# Mutating a nanobody against a Flavobacteriaceae HD domain-containing protein

An arginine near the N terminus marked one end of the binding site on the target, an HD domain-containing protein from Flavobacteriaceae. Its helix continued through a lysine, isoleucines and a leucine to another arginine, forming a greasy strip edged with positive charge. The binder was a 118-residue nanobody, numbered sequentially along its chain. All structures and binding effects described here were computed, and none is an experimental finding.

Target: METIIRKTKIHCIGLLLRSRCGSLPFHNVGHTVEVYENVLKIGMYGGRNLEDLEPVLLAALFHDTGYTTVFKGHEDMSVIEANHFLAANKYPVPQTVSVIGCINATKMPQQPKMPLENIICDADLFHLGTGSFWKKNNMLRTELAKFQGLNYSISDWNTLNIKFLENHRFCTSYGVDILEPVKQEHLKELKSNREKIQHP

Starting nanobody: QVQLQESGGGLVQAGGSLRLSCAGSGRTLSGFLMAWFRQAPGKEREFVSSISPSGSDIVYRDSVKGRFTIARDNAANAVYLQMNSLKPEDTAVYYCAAVDIDRMRQYWGQGTQVTVSS

Here is the predicted structure of the unmutated complex.
């Protein structure tokens, strides 16, 4: 007998792999896997077990499935995928509401209202507070240019990222304790790069 | 650790058939989602077909539906792609991919060349 988590992994990973998300630089299968693993890290640091985390683990698997069909508004399409799949598997309605709330919380700008929503928001932006920031940041710039026609100069991209990091705040204890210090180092480096661009 | 080895590629005339095989070693493939991808020169890699761990969910790229058939043989630890009614646009390197669902890890073969002459 398969668990709902395993059924959802097969469904969502299969959808992503078969679509353009199998080859997108940033919003790919690897990103969904990382968000799932980051939910576990963040949630367990905060004292939650697997049963407590089940709705937000499901949300992590679904949250970018809308990218298979649209770029703008992908979270709404992800909600549709989650509703259909969970209803077909007779997942309880109260927990389904929690899954949907977590998916919606990943919309930018992030405004989580519930503890599990805090977890997925920090999990989705985990890279801001890690050594992979620069690699993933470049992947996102490449994806915007190649797949959405959004071309930013180095100067504009730098300015946009400074503004984004200044306005962003991690919401969980893991985010505040572990990720925020590293994010601040990246922000300092972005500001240093802005000075080099302006005063070569 | 999983290793995947594709075989069965080659040169075939348009309208012909080929059967690709993907043999797994190191671990059984029975719990894996298996897929075929292809990449033509100068193009991005594209999805061709997938089969779920149980074999109950099979998906094809629209352009190969009715021509290609994916199958798994867990006793042989292998996955196959039967390609019929081949067209020059099917010319590509074909890659086998395996996804360990429980660990969410992807494994890729080195590819086998399929060339369809007009």
């Amino acid at each position: 007998m398969e668990t709902i988590i395993r059924k959802t992994k097969i469904h969502c990973i299969g959808l992503l792999l078969r679509s353009r998300c199998g080859s997108l630089p940033f919003h790919n299968v690897g990103h969904t896997v990382e968000v799932y693993e980051n939910v576990l890290k963040i949630g367990m640091y905060g004292g939650r077990n697997l049963e407590d985390l089940e709705p937000v683990l499901l949300a992590a698997l679904f949250h970018d499935t809308g990218y298979t069909t649209v770029f703008k508004g992908h979270e709404d399409m992800s909600v549709i995928e989650a509703n259909h799949f969970l209803a077909a598997n007779k997942y309880p309605v109260p927990q389904t509401v929690s899954v949907i709330g977590c998916i919606n919380a990943t919309k930018m700008p992030q405004q989580p209202k519930m503890p599990l929503e805090n977890i997925i928001c920090d999990a989705d932006l985990f890279h801001l507070g890690t050594g992979s920031f620069w690699k993933k940041n470049n992947m996102l710039r490449t994806e915007l240019a190649k797949f959405q026609g959004l071309n930013y100069s180095i100067s504009d991209w730098n300015t946009l990222n400074i503004k984004f990091l200044e306005n962003h705040r991690f919401c969980t204890s893991y985010g505040v304790d572990i990720l925020e210090p590293v994010k601040q180092e990246h922000l300092k480096e972005l500001k240093s790069n802005r000075e080099k661009i302006q005063h070569p | 650790q999983v290793q995947l080895q594709e075989s069965g590629g080659g040169l075939v005339q348009a309208g012909g058939s080929l059967r690709l095989s993907c043999a797994g070693s190191g671990r059984t493939l029975s719990g894996f989602l298996m897929a075929w991808f292809r990449q033509a020169p100068g193009k991005e890699r594209e999805f061709v077909s997938s089969i779920s761990p149980s074999g109950s969910d099979i998906v094809y790229r629209d352009s190969v539906k009715g021509r290609f058939t994916i199958a798994r043989d867990n006793a042989a630890n292998a996955v196959y792609l039967q390609m019929n009614s081949l067209k020059p646009e099917d010319t590509a390197v074909y890659y086998c991919a395996a996804v360990d669902i429980d660990r969410m890890r992807q494994y890729w073969g080195q590819g086998t060349q399929v060339t369809v002459s007009s």

Each design mutated the baseline, the best nanobody up to that point, and was compared with it.

## 1. S52N

S52N, in CDR2, ranked lower than the starting nanobody. Neither serine nor asparagine touched the target consistently, so the contacts did not explain the decline.

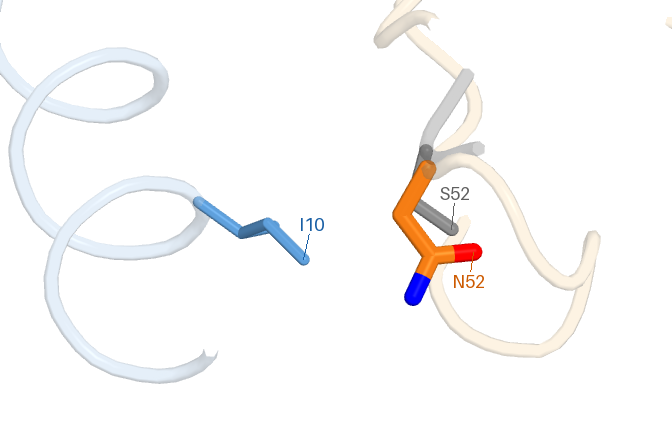
S52N near target I10, with the old side chain in gray, the new one in orange and target residues in blue. Dashes in these pictures mark polar contacts in a single prediction; the description keeps to bonds found in a majority of the models.

## 2. G31E/P53Y

G31E/P53Y ranked far lower and yielded no reliable pose. G31 in CDR1 had grazed target R6, while P53 in CDR2 had rested against target I10. Glutamate could in principle pair with arginine, and tyrosine is much bulkier than proline, but their effects could not be separated.

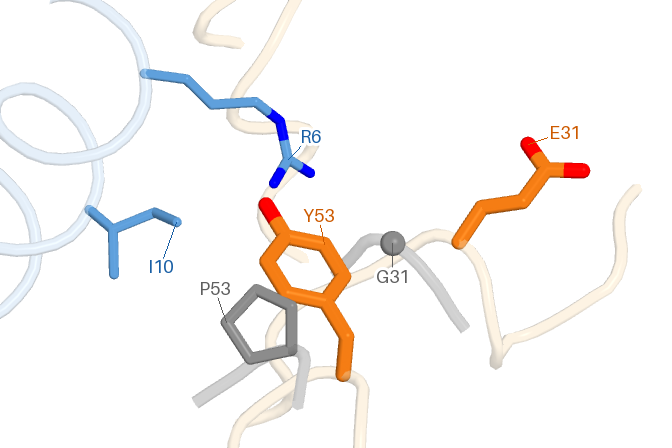
G31E/P53Y with target R6 and I10.

## 3. V59D

V59D, in CDR2, was predicted to destabilize the complex. Valine had lain against target R18; aspartate kept that contact and added a salt bridge. The ion pair may not have repaid the cost of stripping water from a carboxylate.

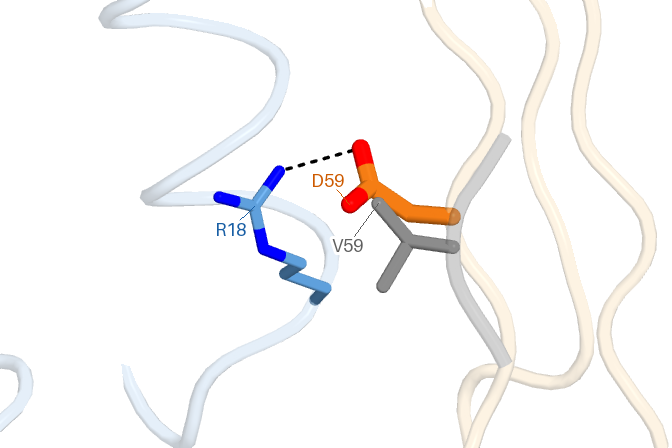
V59D with target R18.

## 4. D102Q

With D102Q in CDR3, the ranking fell steeply and the binder could not be placed with confidence. Aspartate had formed a salt bridge with target R6 and a backbone hydrogen bond with target K9. A longer, neutral side chain probably suited this basic patch less well.

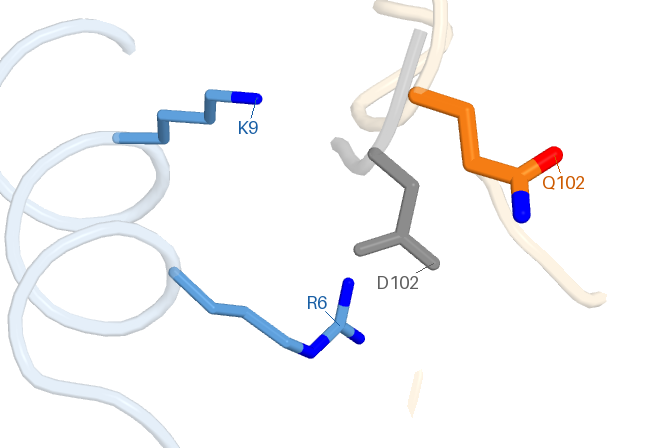
D102Q with target R6 and K9.

## 5. I101Y

I101Y, also in CDR3, ranked far lower, leaving the pose uncertain. Isoleucine had nestled against target K9 and I10, where a rigid aromatic ring may have been too large.

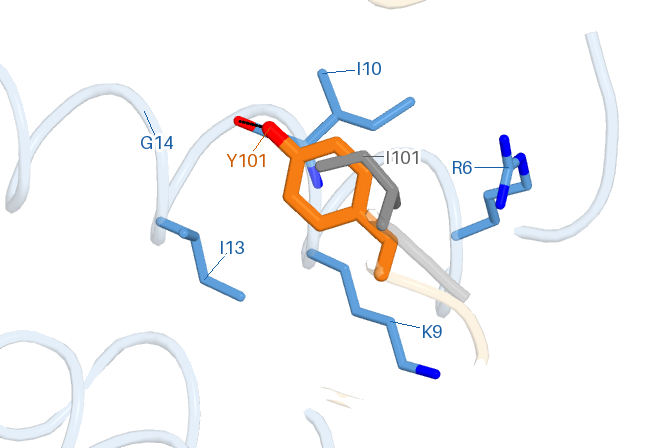
I101Y with target R6, K9, I10, I13 and G14.

## 6. Q106L

The CDR3 mutation Q106L ranked higher and became the baseline. Glutamine had brushed target L17 and V29, and leucine only skimmed target G30. The gains lay in the framework: binder F37 met target G22, binder F47 reached target L17, and binder R45 made a backbone hydrogen bond with target S23. Removing a polar amide may have let the nanobody settle more snugly.

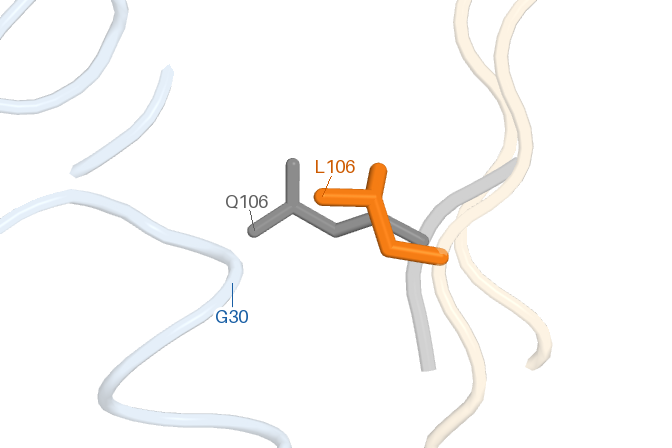
Q106L with target G30, the old binder superimposed on the new pose.

## 7. V99I

Lengthening a CDR3 side chain through V99I was predicted to destabilize the complex. Valine had contacted target I13, and isoleucine reached target L17 as well. The extra carbon may have crowded a space that was already filled.

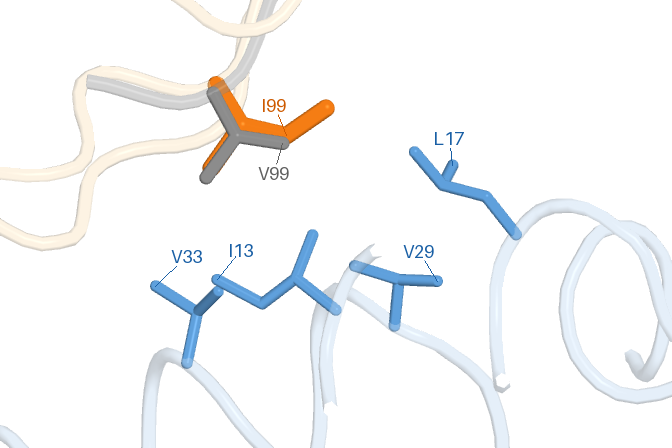
V99I with target I13, L17, V29 and V33.

## 8. G31N

G31N, in CDR1, was predicted to stabilize the complex and joined Q106L in the baseline. Where glycine had only grazed target R6, asparagine formed a hydrogen bond with it. An amide oxygen is a good acceptor for arginine, which plausibly explained the gain.

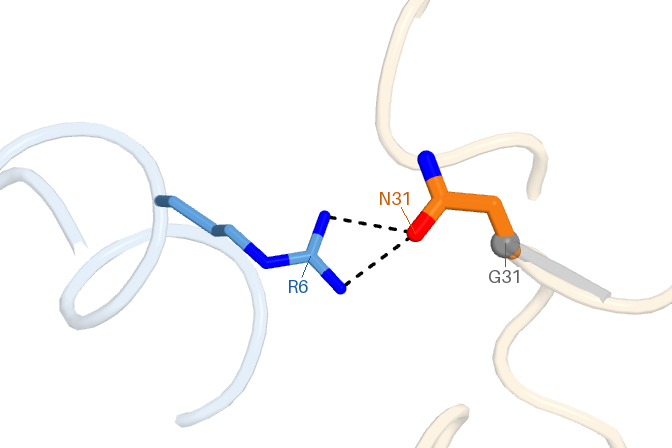
G31N with target R6.

## 9. S52H/P53E

The CDR2 pair S52H/P53E ranked far lower. Histidine lightly touched target I10, while glutamate exchanged proline's packing there for a salt bridge with target R6, close to the like charge of target E2. Binder I101 gained target I13, but binder N31 lost its hydrogen bond, and binder L33 and F47 left target L17. The new ion pair seemed a poor trade.

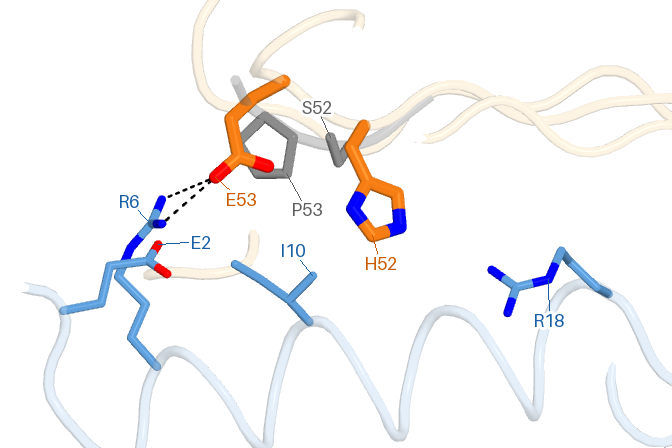
S52H/P53E with target E2, R6, I10 and R18.

## 10. M104G/L106M

M104G/L106M, both in CDR3, ranked far lower and gave no dependable binding arrangement. M104 had stretched across target K9, I13, V33, Y36 and E37, whereas L106 had only skirted target V29, G30 and V33. Removing the methionine side chain at 104 was the likelier cause, although it was not tested alone.

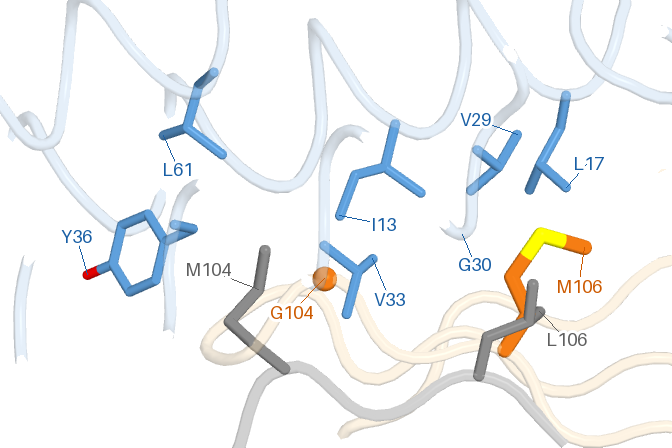
M104G/L106M superimposed on the earlier design's pose, with target I13, L17, V29, G30, V33, Y36 and L61.

## 11. R105K

R105K, in CDR3, left the ranking essentially unchanged and was not retained. Arginine's salt bridge with target E37 gave way to a faint contact between lysine and target V33, suggesting that the bridge had contributed little.

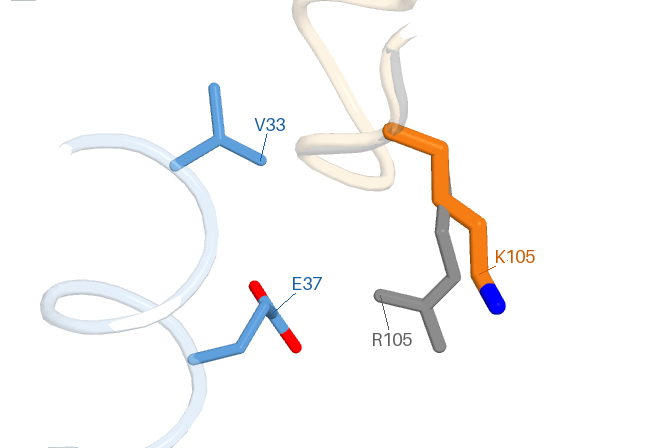
R105K with target V33 and E37.

## 12. I101Y/M104K

Combining I101Y and M104K in CDR3 ranked far lower, with no trustworthy pose. I101 had contacted target K9 and I10, with a backbone hydrogen bond to the former. Lysine brought a charge to M104's largely nonpolar seat around target I13, V33 and Y36. Since I101Y alone had already been very damaging, lysine's share was unknown.

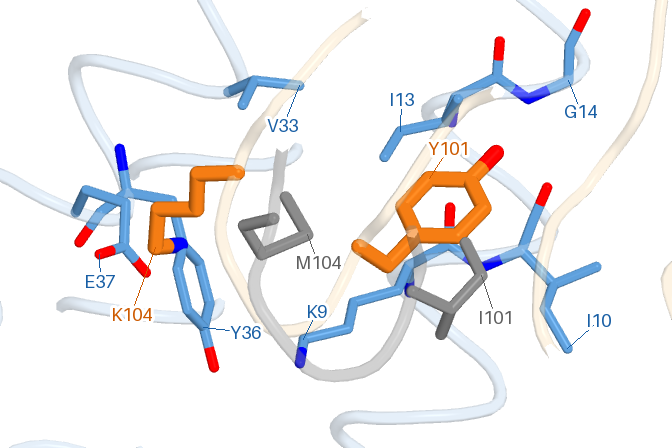
I101Y/M104K superimposed on the earlier design's pose, with target K9, I10, I13, G14, V33, Y36 and E37.

## 13. S52R

S52R was predicted to destabilize the complex severely. Unlike serine, arginine reached target I10, but neighboring binder P53 lost its hold on that residue. Together with S52N, this suggested that CDR2 had little room for a larger side chain here.

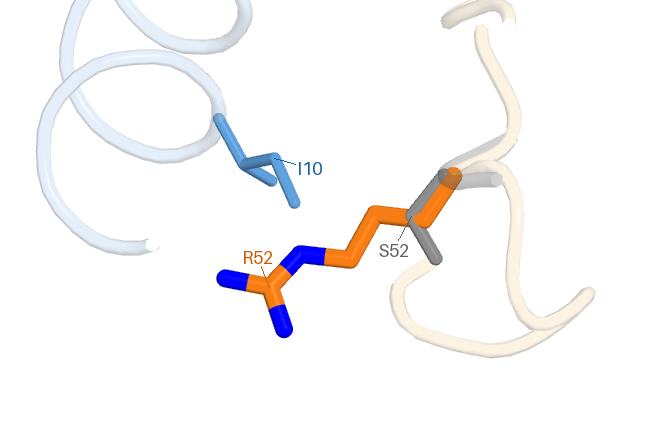
S52R with target I10.

## 14. L33E/M104A

For L33E/M104A the ranking dropped sharply, and the binder's placement was unresolved. L33 in CDR1 had covered target I10, I13 and L17, an unpromising surface for a carboxylate. Alanine was too short to span M104's reach from target K9 to Y36. Either change could have been responsible.

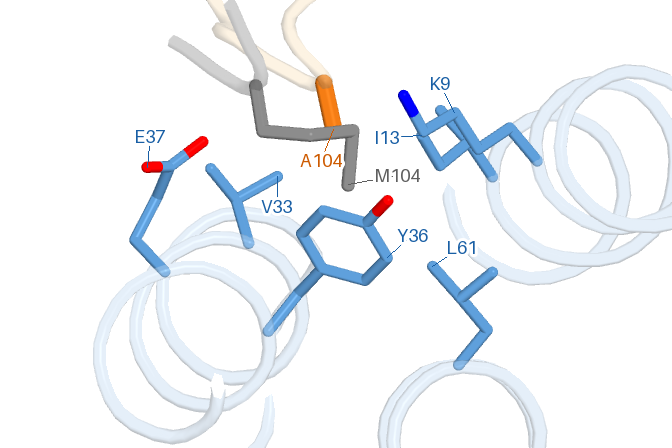
M104A with target K9, I13, V33, Y36, E37 and L61.

## 15. N31D/P53M

N31D/P53M ranked far lower. Aspartate in CDR1 lost the hydrogen bond to target R6 despite its complementary charge, and methionine in CDR2 only brushed target R6 and I10. Binder D102 gained a backbone hydrogen bond with target K9, and binder M104 reached target L61. However, binder L33 and F47 lost target L17, and binder F37 lost target G22, suggesting a wider shift of the interface.

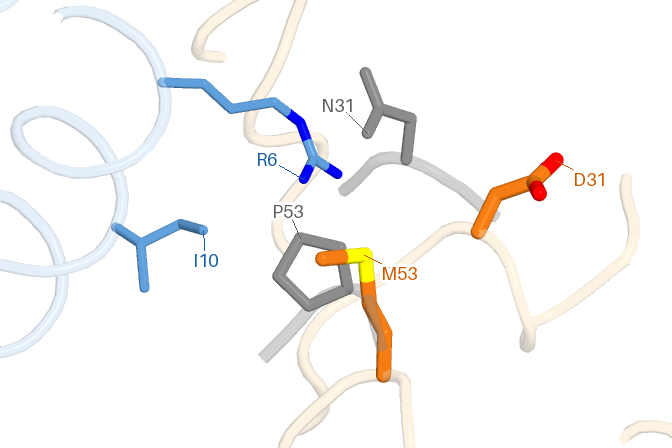
N31D/P53M with target R6 and I10.

## 16. P53T/D102E

A much lower ranking followed P53T/D102E, and no convincing pose emerged. Threonine replaced the rigid CDR2 ring beside target I10. Glutamate preserved the charge of D102, which by then touched target R6 and K9 only lightly. Loop shape may have mattered at either position.

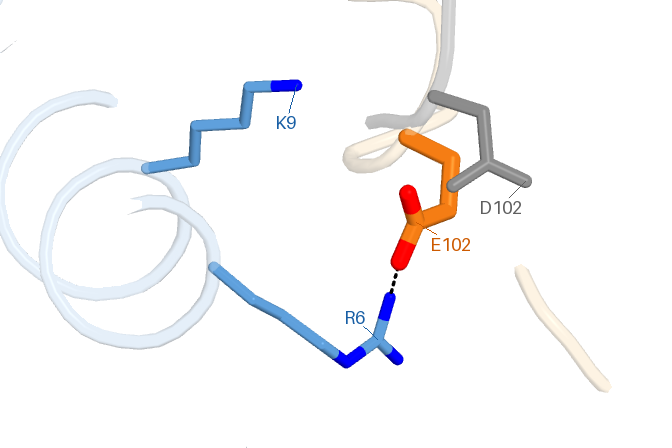
D102E with target R6 and K9.

## 17. V59I/I101M

V59I/I101M, spanning CDR2 and CDR3, ranked far lower. Isoleucine still lay against target R18, and methionine kept the packing with target K9 and I10 and the backbone hydrogen bond. These unchanged contacts offered no explanation.

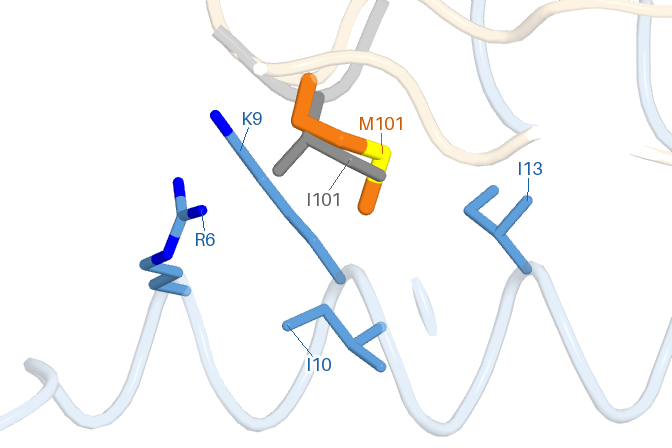
I101M with target R6, K9, I10 and I13.

## 18. L33I/D57E

L33I/D57E ranked higher, and both mutations were kept. In CDR1, leucine had covered target I10, I13 and L17; isoleucine concentrated on I13, while binder A35 gained L17. In CDR2, aspartate had made no lasting contact, and glutamate just reached target I10. A better fit along the helix was plausible, but neither mutation could be credited alone.

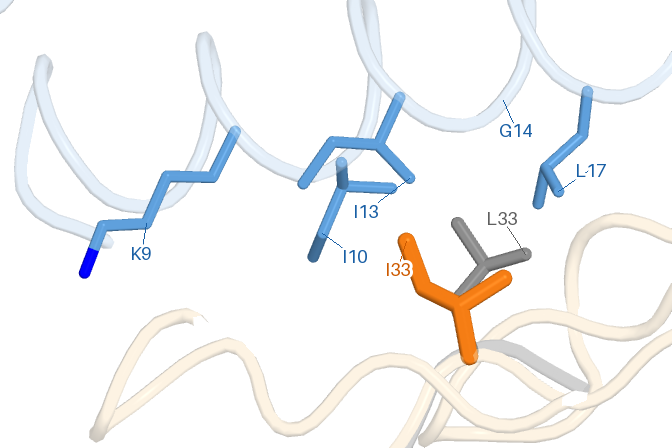
L33I with target K9, I10, I13, G14 and L17.

## What the target wanted from a binder

The best design, G31N/L33I/D57E/Q106L, ranked far higher than the start and had a confidently predicted interface.

Final nanobody: QVQLQESGGGLVQAGGSLRLSCAGSGRTLSNFIMAWFRQAPGKEREFVSSISPSGSEIVYRDSVKGRFTIARDNAANAVYLQMNSLKPEDTAVYYCAAVDIDRMRLYWGQGTQVTVSS

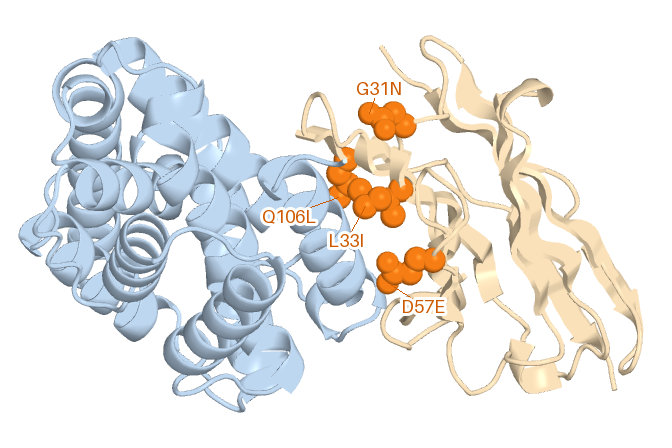
The final complex, with the target in pale blue, the binder in pale orange and side chains differing from the start as orange spheres.

The predictions favored closely fitted nonpolar side chains along the target's first helix. Binder P53 and I101 covered target I10; binder I33 and V99 met target I13; binder A35, F37 and F47 surrounded target L17; and binder F47 and V59 lay against target R18. The long, flexible binder M104 linked this helix to target V33 and Y36. Every design replacing P53 or M104 ranked far lower, although each carried another mutation too.

At the margins, the predictions favored asparagine at binder position 31 for its hydrogen bond to target R6, aspartate at 102, a small serine at 52 and leucine over glutamine at 106. The framework completed the modelled interface, with binder R45 hydrogen-bonding to target G22 and S23, and binder E44 pairing with target K146 beside F147.

The changes to avoid were added bulk at binder positions 52, 99 and 101, and probably the exchange of nonpolar packing for charge. New salt bridges to the target's arginines appeared only in lower-ranking designs, so fit seemed to matter more to predicted binding than additional ion pairs.